The target is a hydrogenase maturation protease, an enzyme of the family that trims the large subunit of nickel-iron hydrogenases during their assembly.

Target sequence: MAVLIMGIGNYLMGDEGVGVHVAQRLAMEALPEGIDLLDGGTGGFFLMEYFENYPVVILIDATLDERPTGTIRIIEPRFAADFPRAMSTHDIGLRDLVEGLTILGKLPKIYLFAVSIAMVQPQQIELSPELEQGMPGLLEHVKTMAMNILKETAGQILA

The binding site is mostly helical. One stretch of the target presents hydrophobic F45, F46 and M48 beside acidic E49 and E52. Another presents acidic D96 and E99, tiny G100, and hydrophobic I103 and L104. Loops add H90, D91, I92 and K106.

The starting design is an 87-residue minibinder: MNFKFLEEYFKGGLSKEEQRLKVFIVILAKKILENEEMKKKAIEIFRELIKHFGKEKSKKALENLIKFVNDEELKDAFKFLYKYFFN

Computed backbone of the complex, before any changes:
């Protein structure tokens, strides 16, 4: 069984694209077997099959939550209500998708990296300097979490 | 969460696709009943639902929910969506 790293956001709206930037930058690296990547774009109902097919999903998304730009919170939502209310404005129905999957009994274990942003920048690919400065740490933390989850699963099987 | 009525409905051998579609329609109908802000979001999300599942399947699912569901407020929300998107 694999761990999925899923980046969500609008790549053309500056800081709102941070989750997509994480996925794209990790795609340039050699990741261990058992760790899959998805550039989820702005989301949508196509994400449903990915949530259904992975036991663990690490999700990266922007939140407009009045914290300093680049603040990272790791949330382990069990229900739709555990997601921040101020998720990215371009995430189509993520809370609704989670609610539906919960009702269907198909929701995986989710680790949400909620990345605080102050604004979106229309028609802009580039991240703000604040997010760029924090990006190496964010990438390392996401990778480390994915590898630790993978090791824990392998260790339990071999033990 | 008030989705138990769907479990009985699903016992009739609905495909997984139909079950998913109807669950999401009920979720969006409940948003329509919350307030005007959620209603606007629900309309926007329902438009994306139609793109994903298809117009004919979405229309038929909504027709079936209108017939099956006994909750009058939910039924009114389904009828609102039907009129808005399908006449």
């Amino acid at each position: 069984m694999a761990v999925l790293i899923m980046g969500i956001g609008n790549y053309l709206m500056g800081d709102e694209g941070v989750g997509v930037h994480v996925a794209q930058r990790l795609a340039m690296e050699a990741l261990p077997e058992g760790i899959d990547l998805l550039d989820g774009g702005t989301g949508g109902f196509f994400l449903m099959e990915y949530f259904e097919n992975y036991p663990v999903v690490i999700l990266i998304d922007a939140t407009l939550d009045e914290r300093p730009t680049g603040t990272i919170r790791i949330i382990e939502p069990r229900f739709a209500a555990d997601f921040p209310r101020a998720m990215s404005t371009h995430d189509i129905g993520l809370r609704d998708l989670v609610e539906g999957l919960t009702i269907l009994g198909k929701l995986p274990k989710i680790y949400l990296f909620a990345v605080s942003i102050a604004m979106v920048q229309p028609q802009q690919i580039e991240l703000s300097p604040e997010l760029e400065q924090g990006m190496p740490g964010l990438l390392e933390h996401v990778k480390t979490m994915a590898m630790n989850i993978l090791k824990e699963t392998a260790g339990q099987i071999l033990a | 969460m008030n989705f138990k009525f769907l479990e009985e409905y699903f016992k009739g051998g609905l495909s997984k696709e139909e079950q998913r579609l109807k669950v999401f329609i009920v979720i969006l109908a409940k948003k329509i009943l919350e307030n005007e802000e959620m209603k606007k979001k629900a309309i926007e999300i329902f438009r994306e639902l139609i793109k994903h599942f298809g117009k004919e399947k979405s229309k038929k699912a909504l027709e079936n929910l209108i017939k099956f569901v006994n909750d009058e407020e939910l039924k009114d929300a389904f009828k609102f969506l039907y009129k808005y998107f399908f006449n």

It meets the target mainly through its helices 2 and 3. Each candidate below carries mutations to the template, meaning the best binder so far, and their effects are judged against that template. All of these effects are computed from the interfaces of predicted structures, and neither the structures nor the outcomes are measured.

## Candidate 1: V23H/H52V

What happens when a valine in helix 2 and a histidine in helix 3 trade places?

Result: The predicted effect is negative. In the template, V23 rests against target G100, I103 and L104, while H52 touches target F45. The candidate has no reliable placement on the target. A larger, polar histidine may fit poorly at 23, though either mutation could be responsible.

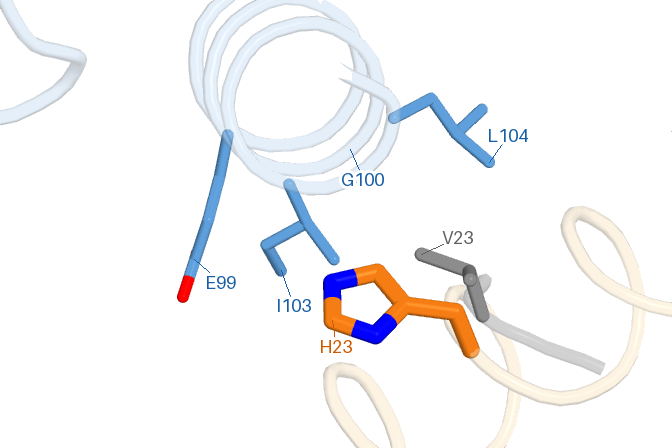
V23H overlaid on the template's pose near target E99, G100, I103 and L104, with the old side chain gray, the new one orange and target residues blue. In every panel, a dashed line is a polar contact in that particular model; a bond that most other predictions lack is treated as absent in the text.

## Candidate 2: F3W/K31R

How do a larger ring in the opening loop and a different positive charge on helix 2 fare?

Result: The predicted effect is neutral, and the template stays. W3 lies against target I103 just as phenylalanine does. R31 keeps the salt bridge to target D96, although it loses lysine's packing there. Both mutations largely preserve the existing chemistry.

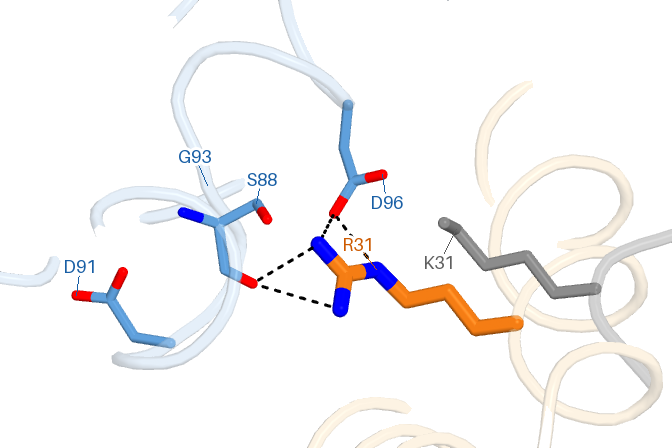
K31R beside target S88, D91, G93 and D96.

## Candidate 3: I43V/H52Q

What do valine and glutamine do at these two positions in helix 3?

Result: Their predicted effect is neutral, so neither is kept. Position 43 has no consistent target contact in either form, and Q52 gives up histidine's contact with target F45. The binder shifts, bringing its F10 to target I103, Q19 to target L104 and K30 into a salt bridge with target E99, while its F24 leaves target L97 and G100. The gains and losses may cancel.

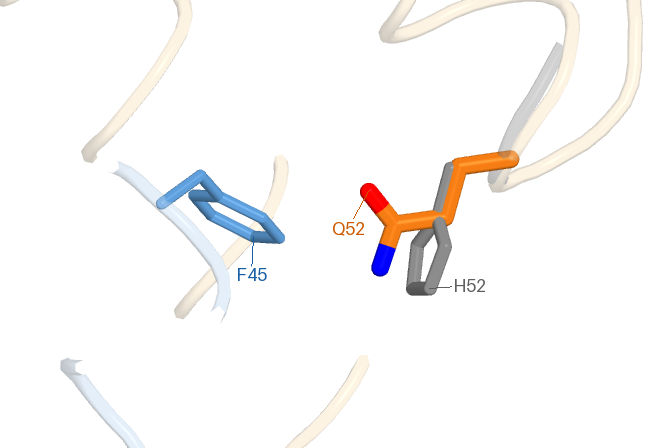
H52Q near target F45, with the template overlaid on the new pose.

## Candidate 4: H52M

Can methionine stand in for the histidine on helix 3?

Result: This mutation has a negative predicted effect. H52 leans on target F45 in the template, but with M52 the binding geometry becomes uncertain. Methionine often suits aromatic neighbours, and the previous candidate tolerates losing this contact, so the contacts leave the drop unexplained.

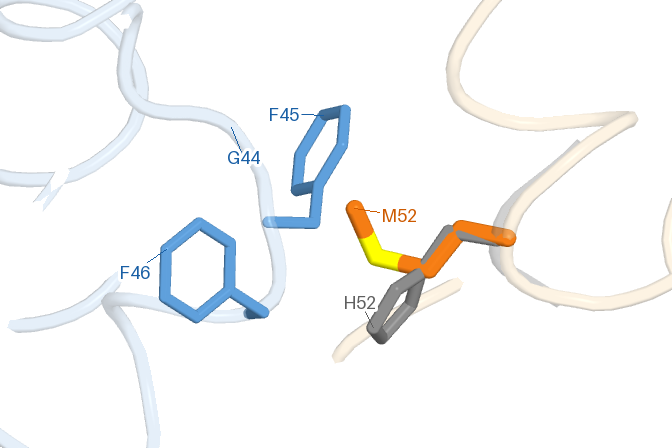
H52M overlaid on the template's pose beside target G44, F45 and F46.

## Candidate 5: R20A/V23I

What if helix 2 has a much shorter side chain at 20 and a slightly larger one at 23?

Result: The predicted effect is negative, and no dependable pose emerges. Alanine cannot supply R20's salt bridge to target E52 and is unlikely to match its reach to target M48 and L104. Isoleucine may also crowd target G100, but the two contributions cannot be separated.

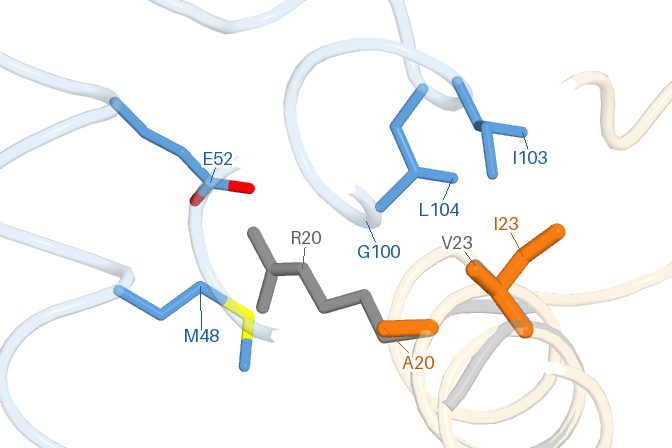
R20A/V23I overlaid on the template's pose near target M48, E52, G100, I103 and L104.

## Candidate 6: F24H/I27N

How does helix 2 respond to two polar replacements for hydrophobic residues?

Result: Together they have a negative predicted effect. The template's F24 nestles among target F45, M48, D96, L97 and G100, and its I27 meets target D96 and E99. The candidate cannot be placed with confidence, perhaps because burying polar groups without suitable partners is costly.

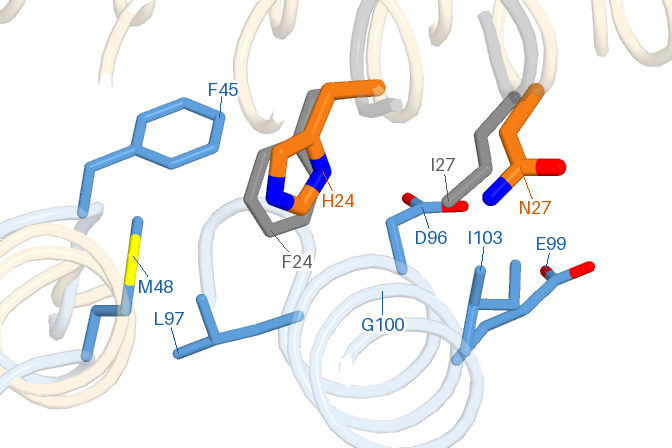
F24H/I27N overlaid on the template's pose among target F45, M48, D96, L97, E99 and G100.

## Candidate 7: F24M

What about a flexible hydrophobic chain in place of the ring at 24?

Result: The predicted effect is positive, and F24M enters the template. M24 keeps target F45 and M48, adds F46, and leaves D96, L97 and G100. As the binder shifts, its I27 and L28 reach target F45 while its I45 and L49 move off that ring. Binder R20 gains target E49, and I27 loses target E99. Methionine's flexibility plausibly lets helix 2 settle against the two aromatic rings.

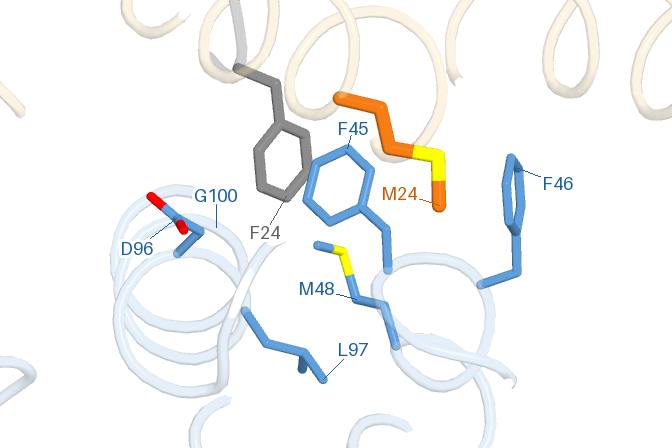
F24M among target F45, F46, M48, D96, L97 and G100.

## Candidate 8: K41H

Does it matter whether helix 3 carries lysine or histidine at 41?

Result: It does, with a negative predicted effect. Neither residue touches the target consistently here, yet the pose moves. Binder M24 loses target F46, and binder I27 and L28 lose target F45. The cost appears to be indirect, through the packing of helix 2.

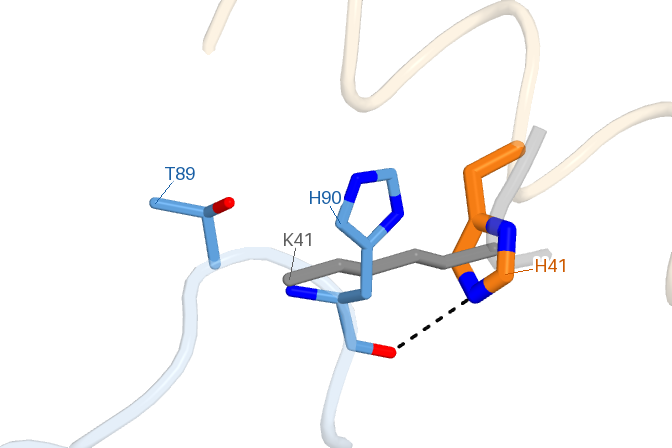
K41H near target T89 and H90.

## Candidate 9: V23R

What does a long, charged side chain do at 23?

Result: The predicted effect is strongly negative, with no trustworthy pose. Binder V23 sits over target G100, flanked by I103 and L104. Glycine has no side chain and allows a close approach, so this hydrophobic spot probably offers arginine too little room and no partner for its charge.

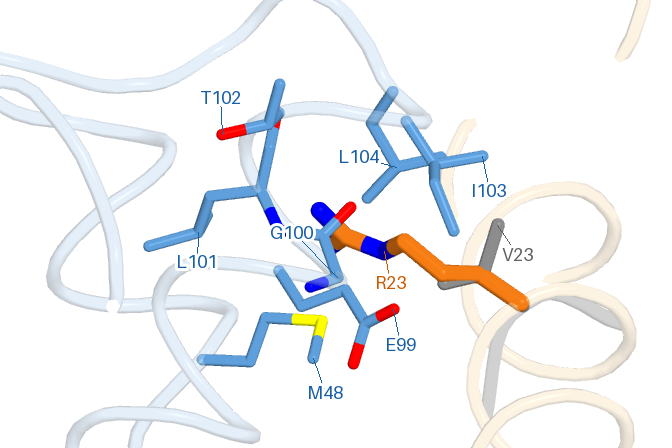
V23R overlaid on the template's pose near target E99, G100, I103 and L104.

## Candidate 10: F3Y/K22A

What follows from adding a hydroxyl in the opening loop and trimming a lysine on helix 2?

Result: The predicted effect is strongly positive, and both mutations join the template. Y3 retains contact with target I103 and turns simple packing against target E99 into a hydrogen bond. Position 22 makes no lasting target contact before or after, though alanine may stabilize the helix. Neither mutation can be credited alone.

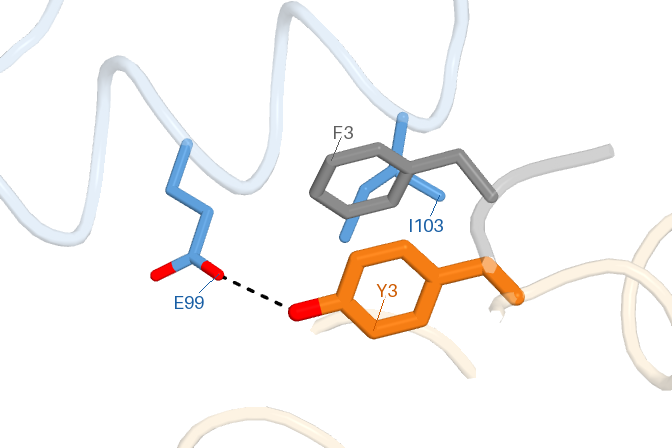
F3Y beside target E99 and I103, with the previous template overlaid on the new pose.

## Candidate 11: R20N/K31Y

Can neutral hydrogen bond donors replace two positive charges on helix 2?

Result: The pair has a strongly negative predicted effect. N20 still reaches target E52 and Y31 still reaches target D96, but hydrogen bonds replace both salt bridges. Binder M24 and I45 also lose target F46. New salt bridges from binder K16 and K30 to the same two acids apparently fail to compensate.

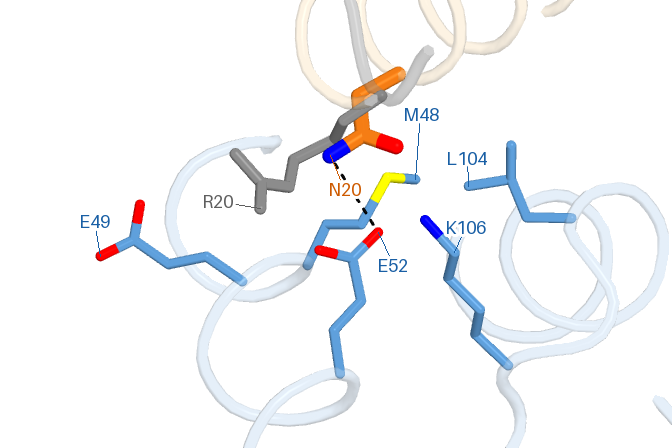
R20N with target M48, E49, E52, L104 and K106.

## Candidate 12: K30M/H52Q

How does glutamine at 52 fare alongside a methionine on helix 2?

Result: The predicted effect is negative. In this template, H52 touches target F46, and Q52 does the same. M30, however, loses lysine's salt bridge to target E99 and finds no regular partner. That makes K30M the likelier cause, although it is not tested alone.

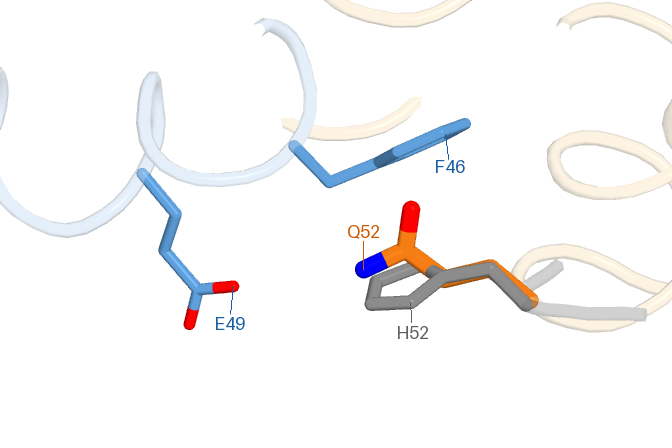
H52Q beside target F46 and E49.

## Candidate 13: I45T/Y84E

What happens with a smaller, polar residue on helix 3 and an acid on helix 5?

Result: A positive predicted effect carries both into the template. T45 keeps isoleucine's contacts with target F46 and I92, while position 84 has no stable target contact either way. Elsewhere, binder I27 gains target E99 and G100, binder K41 hydrogen bonds to the backbone of target H90, and binder F10 leaves target L104. The benefit may lie in these adjustments, which either mutation could cause.

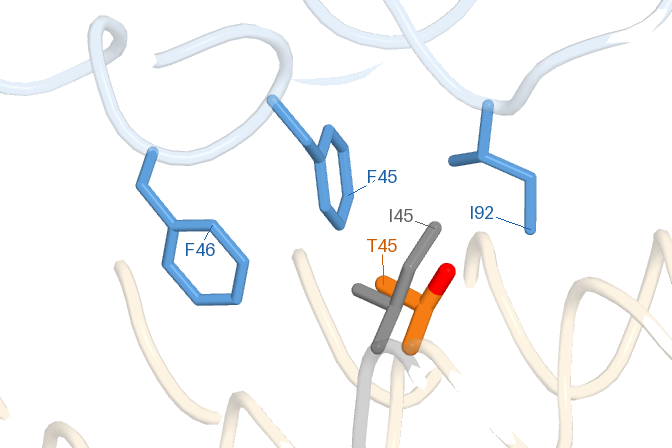
I45T among target F45, F46 and I92.

## Candidate 14: R20Y/K31L

How do an aromatic ring at 20 and a hydrophobic chain at 31 compare with the charged originals?

Result: Their predicted effect is strongly negative. Y20 lies against target M48 and L104 but loses E49 and E52, while L31 only grazes target D96. Both salt bridges disappear, and binder I27 slips off target E99 and G100. Hydrophobic contact seems a poor substitute for charge pairing here.

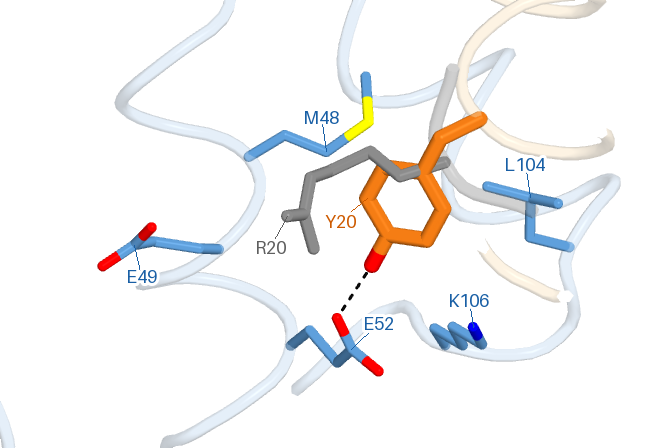
R20Y with target M48, E49, E52, L104 and K106.

## Candidate 15: R20K/L49F

What if position 20 keeps its charge as lysine while helix 3 gains a ring?

Result: The predicted effect is negative. K20 preserves the salt bridge to target E52 but lacks arginine's packing against target M48, E49 and E52. Position 49 switches from target F46 to F45, and binder M24 and T45 lose F46 too. Either loss of packing could account for the outcome.

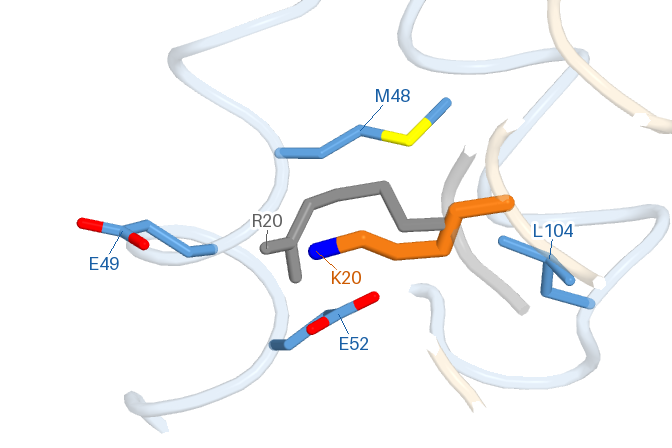
R20K near target M48, E49, E52 and L104.

## Candidate 16: M24D/K30E

What do two acidic residues do on helix 2?

Result: The predicted effect is strongly negative, and the binder's position is left unresolved. Aspartate puts a charge where M24 meets hydrophobic target F45, F46 and M48. Glutamate reverses the charge that pairs with target E99. Both charge burial and repulsion are plausible causes.

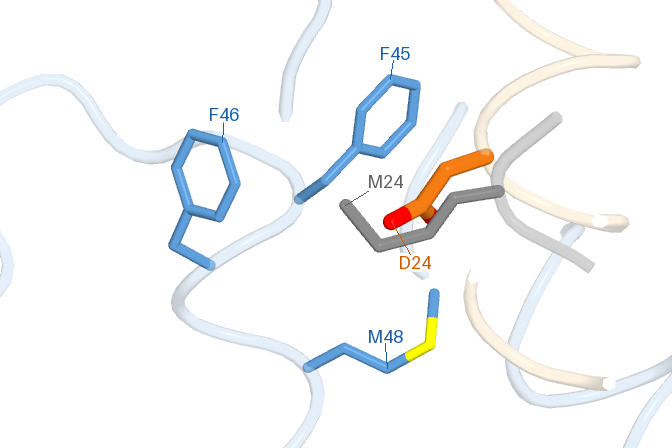
M24D overlaid on the template's pose beside target F45, F46 and M48.

## Candidate 17: M24V/K31H

Can valine and histidine take over from two long side chains on helix 2?

Result: This combination has a negative predicted effect. V24 touches target F45 but no longer F46 or M48, and binder L28 loses target F45. H31 keeps the packing against target I92 and D96, with a hydrogen bond replacing the D96 salt bridge. Reduced reach and reduced charge may both contribute.

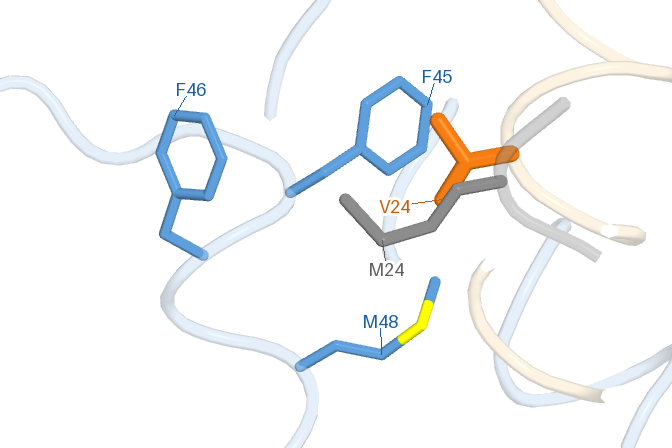
M24V beside target F45, F46 and M48.

## Candidate 18: R20Q

How does glutamine at 20 perform with nothing else changed?

Result: Its predicted effect is negative. Q20 still lies against target M48 and E52, but it loses E49 and holds E52 by a hydrogen bond instead of a salt bridge. This single mutation gives the clearest evidence that arginine matters, probably for both its charge and its length.

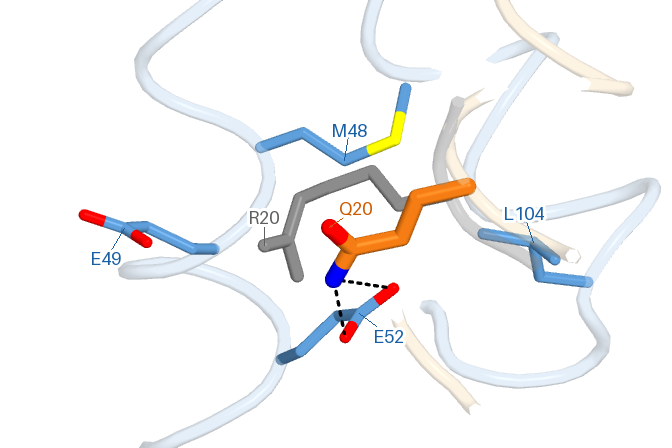
R20Q near target M48, E49, E52 and L104.

## What the predictions favor

The best design overall is candidate 13, which carries F3Y/K22A/F24M/I45T/Y84E. It ranks far above the start and has a confidently predicted interface.

Final sequence: MNYKFLEEYFKGGLSKEEQRLAVMIVILAKKILENEEMKKKAIETFRELIKHFGKEKSKKALENLIKFVNDEELKDAFKFLYKEFFN

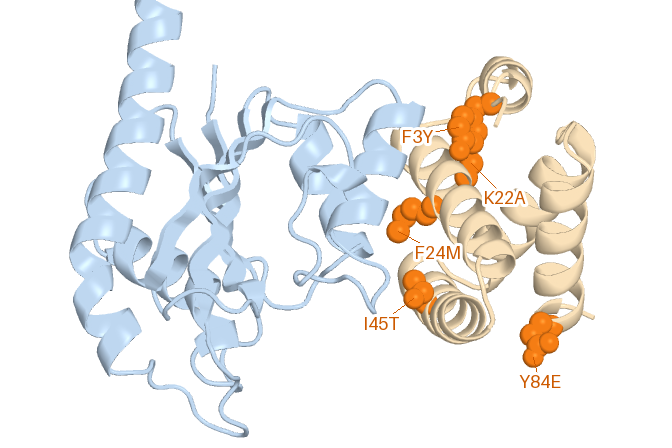
The final complex, with the target pale blue, the binder pale orange and side chains that differ from the start as orange spheres.

The predictions favor a hydrophobic center on binder helix 2. Compact V23 fits against target G100, I103 and L104, and long, flexible M24 spans target F45, F46 and M48. Binder I27 and L28 complete the packing around target F45.

Around that center, they favor long, positive side chains facing the target's acids: binder R20 with target E52, K30 with target E99, and K31 with target D96. Arginine is preferred at 20, where it also packs, while arginine at 31 appears tolerated in the starting design.

Helix 3 supports this arrangement. Binder T45, E48, L49 and H52 gather around target F46, and binder K41 reaches the backbone of target H90. In the opening loop, an aromatic residue at 3 covers target I103, although Y3's hydrogen bond to target E99 is absent from the final model. F3Y/K22A and I45T/Y84E are supported only as pairs.

The changes to avoid, according to the predictions, are bulky or charged residues at 23, short or polar ones at 24, histidine at 41, methionine at 52, and loss of positive charge at 20, 30 or 31. The warnings for 24, 30 and 31 rest on paired mutations and are less certain. Overall, the models favor a close hydrophobic fit bordered by positive charges that reach the target's acids.